Designing a nanobody against an N-acetyltransferase domain-containing protein

The nanobody covers a surface of this N-acetyltransferase domain-containing protein built mainly from strands and loops, where aromatic and aliphatic side chains lie among acidic ones.

Target sequence: MVGGVVVQIDLETKRNSLDLLFVDGNHKGKDLGLTIWQAIEQAYPDTEVWETHTPYFEVRNIHFYVNKCGFQIVEFFNPAHPMEHVPNFPDAELFFRFEKRMK

Starting nanobody: EVQLQASGGGLVQAGGSLRLSCAASGRTSDILVMAWFRQAPGKEREFVTAIILIYDYTSYTDSVKGRFTISRDNAKNTVYLEMNSLKPEDTAVYYCATSPHANFRRLYEEDLYDYWGQGTQVTVSS

Backbone model:
Amino acid sequence: MVGGVVVQIDLETKRNSLDLLFVDGNHKGKDLGLTIWQAIEQAYPDTEVWETHTPYFEVRNIHFYVNKCGFQIVEFFNPAHPMEHVPNFPDAELFFRFEKRMK
Amino acid sequence: EVQLQASGGGLVQAGGSLRLSCAASGRTSDILVMAWFRQAPGKEREFVTAIILIYDYTSYTDSVKGRFTISRDNAKNTVYLEMNSLKPEDTAVYYCATSPHANFRRLYEEDLYDYWGQGTQVTVSS
């Protein structure tokens, strides 16, 4: 496996989610992650907004989404501002939410 | 289809340790997440821990942090739950579950997981 991607597509709202993007360790360093992401953007051209999340300590993911893919950090989830669907938001599970507005 | 076999439960004194195993078989190439949930008598099933296999990213519910560790072997079809400093409150049936979907924010959600094991009983005596 060279890499993979998991997305959720909402045809009604056109707010789509990038749930996971990964590259096999043997293929890192060739911008394969950006190539995969650009192919996904082209496959869903009607998208109005792409959304993704990553834990606060995943600095390589943050760099990739912001500096390579063009996402912006729009929200930070924490115990004082928890995700709505996590009933007992763990103190150690701090997540950034990113958006990329396409239109 | 994926079949999951959880094992390693038993009776242990408070302060003791156990190691649970969850072996996956069948169509395992699509598995991205493996998790442990538990259900104490008369309680709702609750999230314990999960691992996103390709990242080795782990998440734990607060009550087990520092005491439990999820890990996997090199074959990547088996995960383990090392349980140390066990308390009577840890008494439950422990279930392993798997998903072909990975989402950092949804690991706690039961409906992320498509396949569930039968469970293994852990009993911690005071």
């Amino acid at each position: 496996m060279v890499g993979g991607v998991v997305v959720q597509i909402d045809l009604e709202t056109k707010r789509n989610s990038l749930d996971l993007l990964f590259v096999d360790g043997n293929h890192k360093g060739k911008d394969l992650g950006l190539t995969i992401w650009q192919a996904i953007e082209q496959a869903y051209p009607d998208t109005e907004v792409w959304e993704t999340h990553t834990p606060y300590f995943e600095v390589r993911n943050i760099h990739f989404y912001v500096n390579k893919c063009g996402f912006q950090i729009v929200e930070f989830f924490n115990p004082a501002h928890p995700m709505e669907h996590v009933p007992n938001f763990p103190d150690a599970e701090l997540f950034f939410r990113f958006e990329k507005r396409m239109k | 289809e994926v079949q999951l076999q959880a094992s390693g439960g038993g009776l242990v004194q408070a302060g003791g340790s156990l190691r649970l195993s969850c072996a996956a078989s069948g169509r395992t190439s699509d598995i991205l997440v493996m998790a442990w949930f538990r259900q104490a008598p008369g309680k709702e099933r609750e999230f314990v821990t999960a691992i996103i296999l390709i990242y080795d990213y782990t998440s734990y519910t607060d009550s087990v942090k520092g005491r439990f560790t999820i890990s996997r072997d090199n074959a990547k079809n088996t995960v383990y739950l090392e349980m140390n400093s066990l308390k009577p409150e840890d008494t439950a049936v422990y279930y392993c579950a798997t998903s072909p979907h990975a989402n950092f924010r949804r690991l706690y959600e039961e409906d992320l997981y498509d396949y569930w094991g039968q469970g293994t009983q852990v009993t911690v005596s005071s």

Numbering runs sequentially along each chain, without an antibody numbering scheme. All structures, and the effect of every replacement, are inferred from computation rather than measured. Each candidate alters the nanobody and is compared with the baseline, the best design so far.

1. What does Tyr108Arg in CDR3 do? Prediction: It is expected to weaken binding, so the baseline stays. Tyrosine rests against target Val86 and Pro90, nonpolar neighbours that may suit a ring better than a charge. The candidate cannot be placed reliably, leaving arginine's contacts unknown.

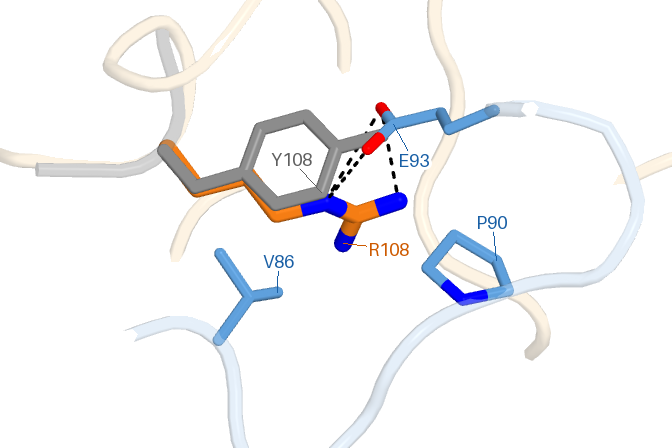
Tyr108Arg near target Val86, Pro90 and Glu93, with the old side chain gray, the new one orange and target residues blue. Dashes in these pictures mark polar contacts in a single prediction; the text goes by what most predictions agree on, which may be fewer bonds.

2. How does Tyr57Phe in CDR2 fare? Prediction: Predicted affinity decreases, and tyrosine stays. Its ring meets target Pro55 and Phe57, and it hydrogen-bonds to target Glu93. Losing the hydroxyl plausibly costs that bond, although the new structure is too uncertain to confirm this.

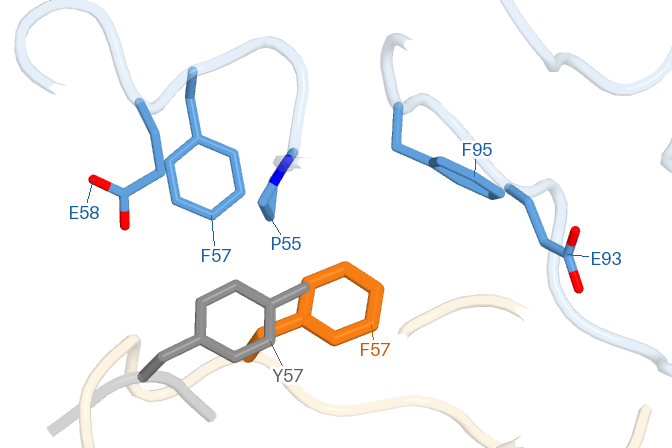
Nanobody Tyr57Phe with target Pro55, Phe57 and Glu93.

3. What follows from Ser59Phe in CDR2? Prediction: This candidate is expected to be a weaker binder and is dropped. Serine hydrogen-bonds to target Glu93, which the bulky phenylalanine side chain cannot do. That is a possible cause, but no dependable arrangement emerges.

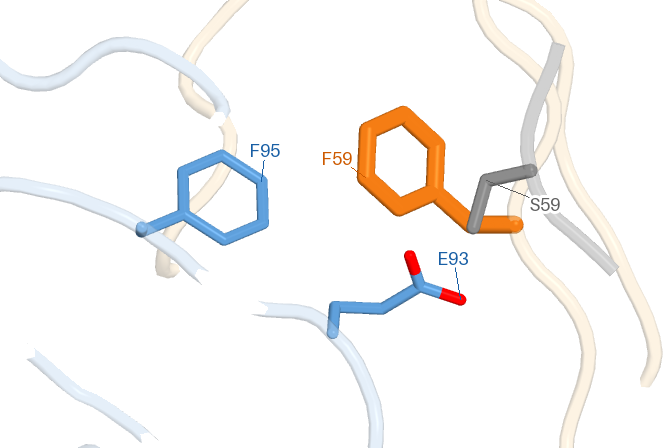
Ser59Phe beside target Glu93 and Phe95.

4. How does Tyr55Arg in CDR2 affect binding? Prediction: Predicted affinity increases, and Arg55 enters the baseline. Both residues lie against target Leu20 and hydrogen-bond to the backbone of target Leu21, so these contacts do not explain the gain. A positive charge may suit the nearby target Glu58, though no salt bridge is seen.

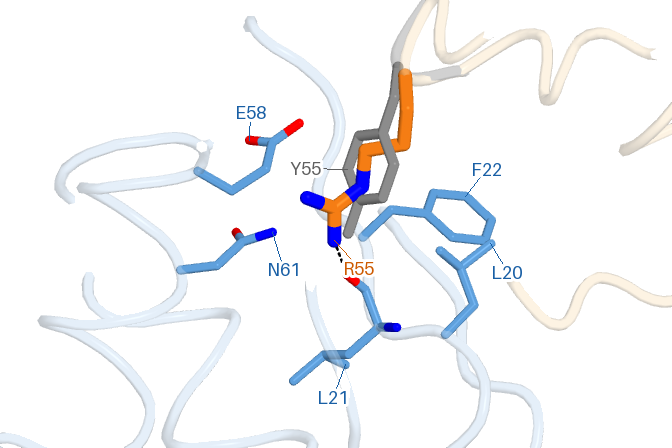
Tyr55Arg with target Leu20, Leu21 and Glu58.

5. What is the effect of Arg105Leu in CDR3? Prediction: It is predicted to be tolerated, without gain, so arginine stays. Leucine keeps the contacts with target His53 and Met83, gives up a hydrogen bond to that histidine and reaches target Phe95. Added nonpolar contact may offset the lost bond.

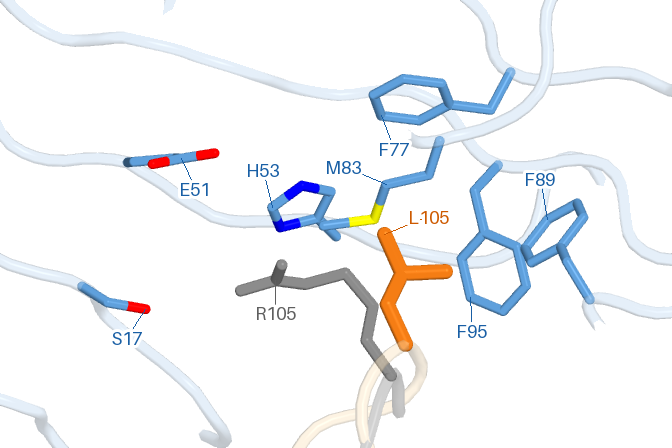
Arg105Leu among target His53, Met83 and Phe95.

6. What does Asn103Ser in CDR3 do? Prediction: The candidate is predicted to bind better and becomes the baseline. Asparagine touches and hydrogen-bonds to target Asp19, whereas serine only touches it. A smaller side chain may fit comfortably enough to outweigh the missing bond.

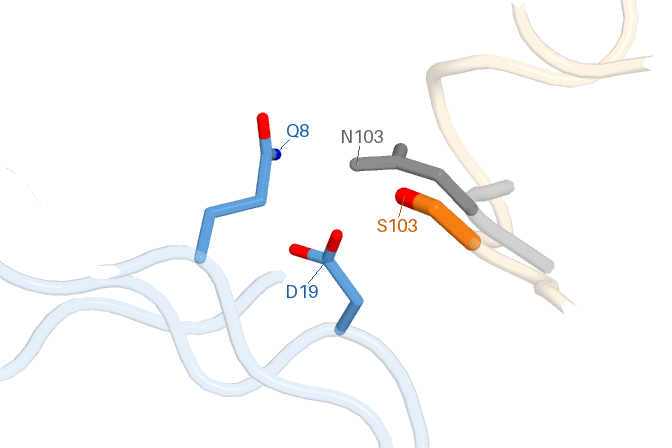
Asn103Ser beside target Gln8 and Asp19.

7. How does Tyr57Arg in CDR2 compare? Prediction: It is predicted to be highly damaging and is discarded. The baseline tyrosine lies against target Pro55 and Phe57, and a flexible, charged chain probably substitutes poorly for its flat ring. The altered complex is too uncertain to interpret.

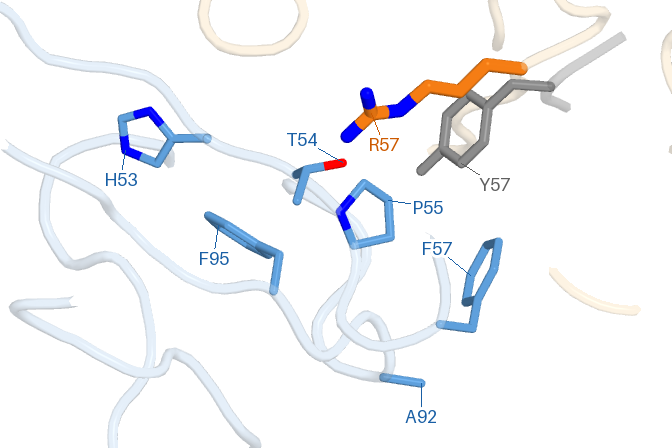
Nanobody Tyr57Arg with target Pro55, Phe57 and Phe95.

8. What happens with Ser103Asp in CDR3? Prediction: Predicted affinity decreases sharply, so serine remains. Serine adjoins target Asp19, and an aspartate here would bring two negative charges together. Repulsion is a reasonable inference, though there is no trustworthy structure to show it.

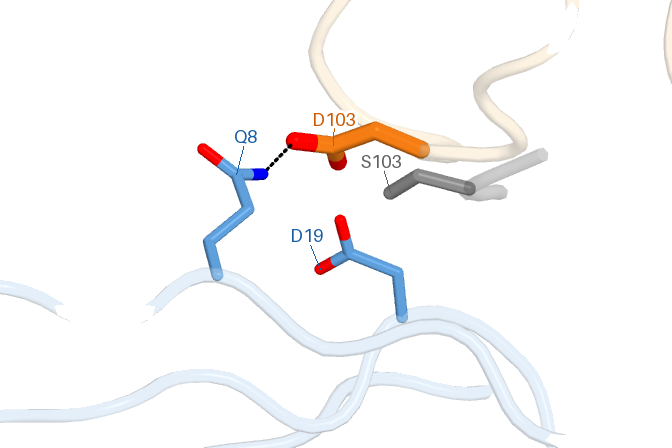
Ser103Asp beside target Gln8 and Asp19.

9. What does Phe104Tyr in CDR3 change? Prediction: It is predicted to strengthen binding and is carried forward. The ring keeps target Pro55 and Phe95 as partners and exchanges target Leu20 for Thr54, while nanobody Arg105 gains a salt bridge with target Glu51. The hydroxyl shows no hydrogen bond of its own, so the benefit may come from how the loop settles.

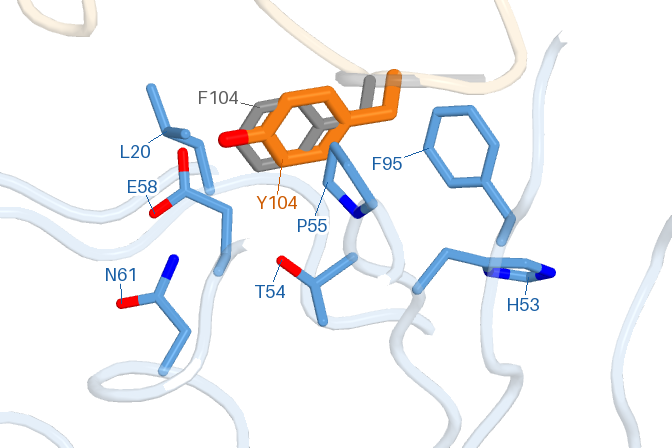
Phe104Tyr among target Leu20, Thr54, Pro55 and Phe95.

10. How does Ser103Ile in CDR3 fare? Prediction: The candidate is expected to be a much weaker binder and is dropped. Isoleucine would put a branched, oily group where serine meets target Asp19. Crowding or burial of that charge could be responsible, but the new contacts cannot be assigned.

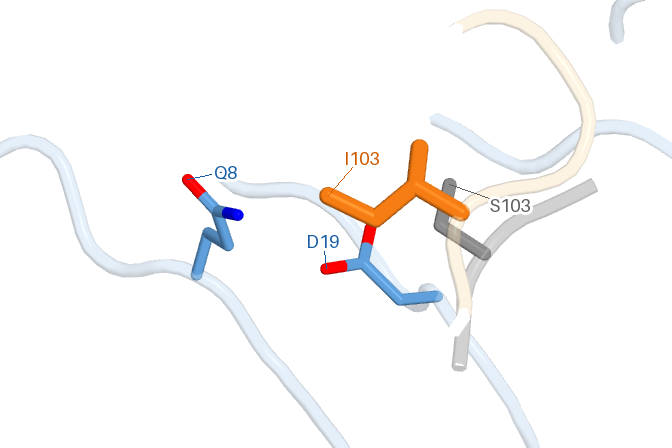
Ser103Ile beside target Gln8 and Asp19.

11. What follows from Thr58Arg in CDR2? Prediction: Predicted affinity is essentially unchanged, and threonine stays. Either residue only grazes target Glu93. An opposite charge apparently adds little from a position so marginal to the interface.

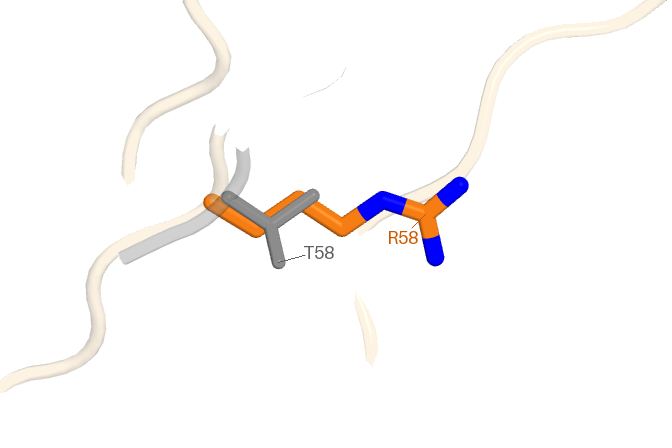
Thr58Arg, with no target residue close enough to be drawn.

12. What is the effect of Ser103Glu in CDR3? Prediction: It is predicted to weaken binding and is not kept. Glutamate still touches target Asp19, but now sets a like charge beside it, and nanobody Arg105 loses its salt bridge with target Glu51. Both changes may contribute.

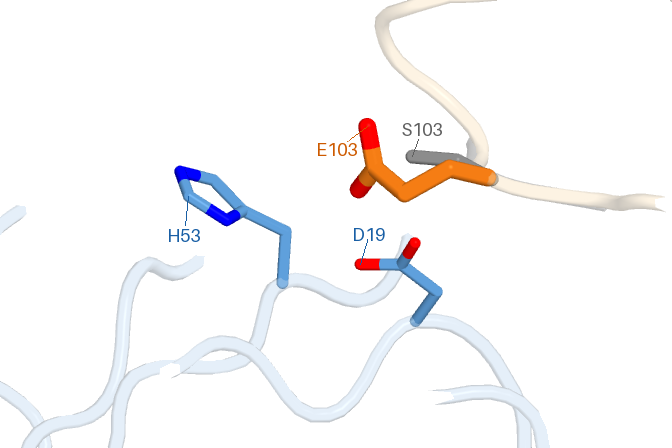
Ser103Glu with target Asp19 and His53.

13. How does Ser103Thr in CDR3 compare? Prediction: This candidate is predicted to bind worse, leaving serine in place. Both residues touch target Asp19, so the contacts offer no explanation. Since threonine keeps a hydroxyl and adds a methyl group, the position may be sensitive to size or branching.

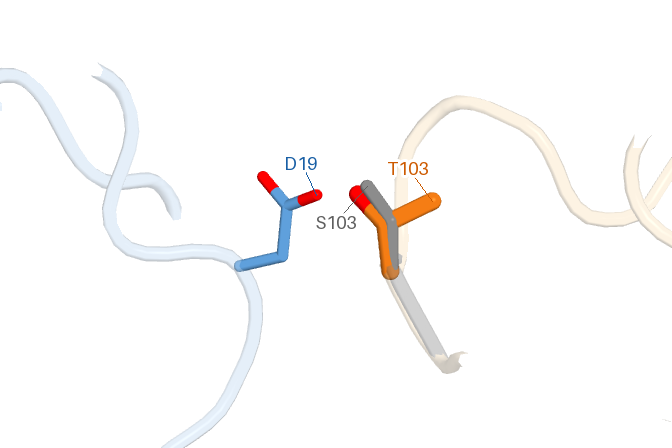
Ser103Thr beside target Asp19.

14. What does Tyr104Met in CDR3 do? Prediction: Predicted affinity decreases, and tyrosine is retained. Methionine reaches target Pro55 and Phe95 but not Thr54. Nanobody Arg105 gains contact with target Phe95, yet nanobody Leu32 leaves target Phe22, and nanobody Tyr57 loses both target Phe57 and its hydrogen bond to target Glu93. The ring at 104 may therefore help position the other loops.

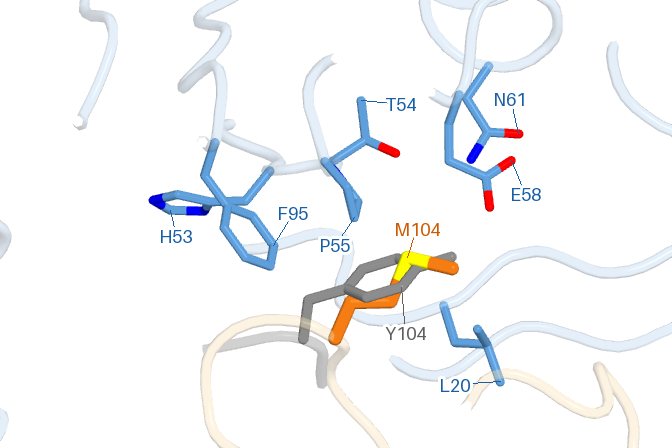
Tyr104Met among target Thr54, Pro55 and Phe95.

15. What happens with Tyr104Pro in CDR3? Prediction: It is predicted to weaken binding greatly and is discarded. Proline removes the aromatic surface that meets target Thr54, Pro55 and Phe95, and it constrains the backbone. Either could matter, but no reliable binding geometry is available to distinguish them.

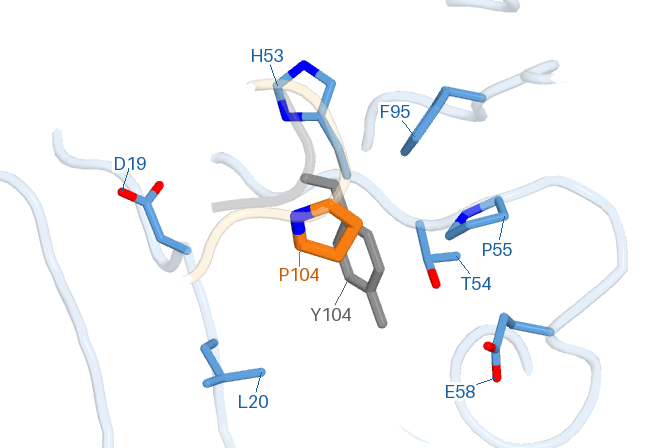
Tyr104Pro among target Thr54, Pro55 and Phe95.

16. How does Arg105Leu in CDR3 fare on the present baseline? Prediction: It is predicted to be advantageous and is adopted. Leucine forfeits the salt bridge with target Glu51, keeps target His53 and Met83, and adds target Val86, while nanobody Tyr57 gains target Phe95. Nonpolar packing seems to outweigh the charge pair. The same replacement was neutral before Asn103Ser/Phe104Tyr, so its value appears to depend on its neighbours, though neither can be singled out.

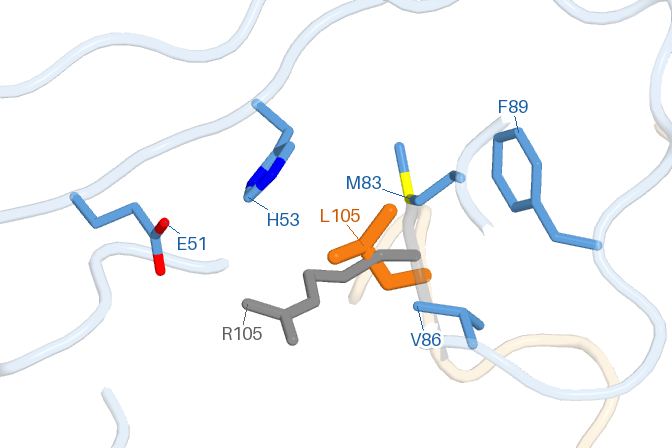
Arg105Leu among target Glu51, His53, Met83 and Val86.

17. What does Tyr108Arg in CDR3 do on the present baseline? Prediction: It is predicted to be tolerated but brings no gain, so tyrosine stays. Tyrosine spans target Asn88, Phe89 and Pro90, of which arginine keeps only the proline, and nanobody Tyr104 loses target Thr54. These contacts do not explain why a replacement that was unfavourable in the starting design is now neutral.

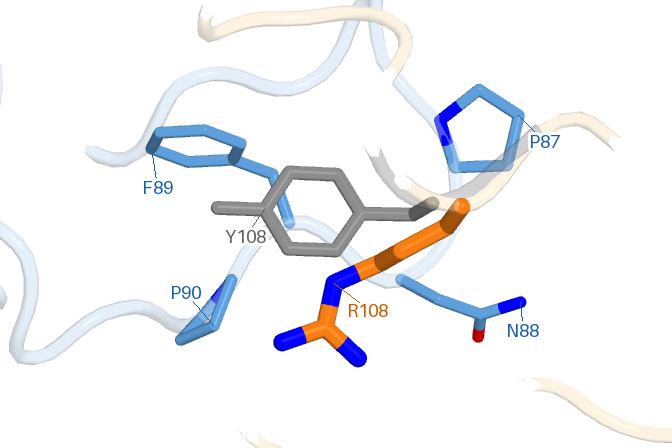
Tyr108Arg beside target Asn88, Phe89 and Pro90.

18. What follows from Arg55Tyr in CDR2? Prediction: Restoring tyrosine is expected to give a weaker binder, so arginine remains. Contact with target Leu20 and the hydrogen bond to the target Leu21 backbone persist. The preference for arginine thus holds in two backgrounds, without a change in contacts to account for it.

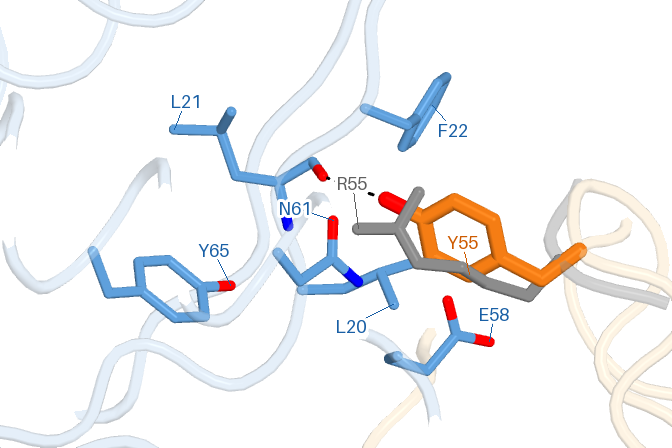
Arg55Tyr with target Leu20, Leu21 and Glu58.

The best design overall carries Tyr55Arg/Asn103Ser/Phe104Tyr/Arg105Leu. It is predicted to bind far better than the starting nanobody, with moderate confidence in the modelled interface.

Final nanobody: EVQLQASGGGLVQAGGSLRLSCAASGRTSDILVMAWFRQAPGKEREFVTAIILIRDYTSYTDSVKGRFTISRDNAKNTVYLEMNSLKPEDTAVYYCATSPHASYLRLYEEDLYDYWGQGTQVTVSS

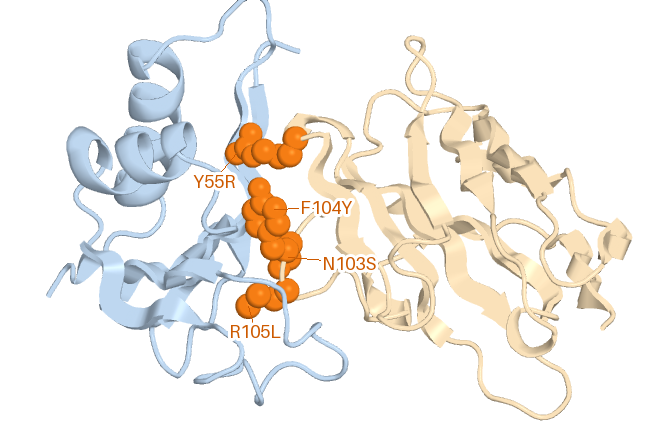
The final complex, with the target pale blue, the nanobody pale orange and side chains that differ from the start as orange spheres.

The predictions favor a binder that covers the target's Pro55 and Phe95 patch with tyrosines at 57 and 104, the first also hydrogen-bonding to target Glu93. They favor arginine at 55 against target Leu20 and Leu21, and a small, neutral serine at 103 beside target Asp19. With these in place, leucine at 105 suits target His53, Met83 and Val86. Supporting contacts come from nanobody Leu32 and Ile54 on target Phe22, nanobody Ala102 on target Leu20, and nanobody Tyr108 on the target loop around Pro90.

In the binder, the predictions argue against acidic, branched or larger residues at 103, losing the ring at 104, losing either ring or hydroxyl at 57, and phenylalanine at 59. Despite the target's acidic residues, adding positive charge is no general route to higher predicted affinity: arginine helps at 55, does nothing at 58, is at best neutral at 108 and is highly damaging at 57.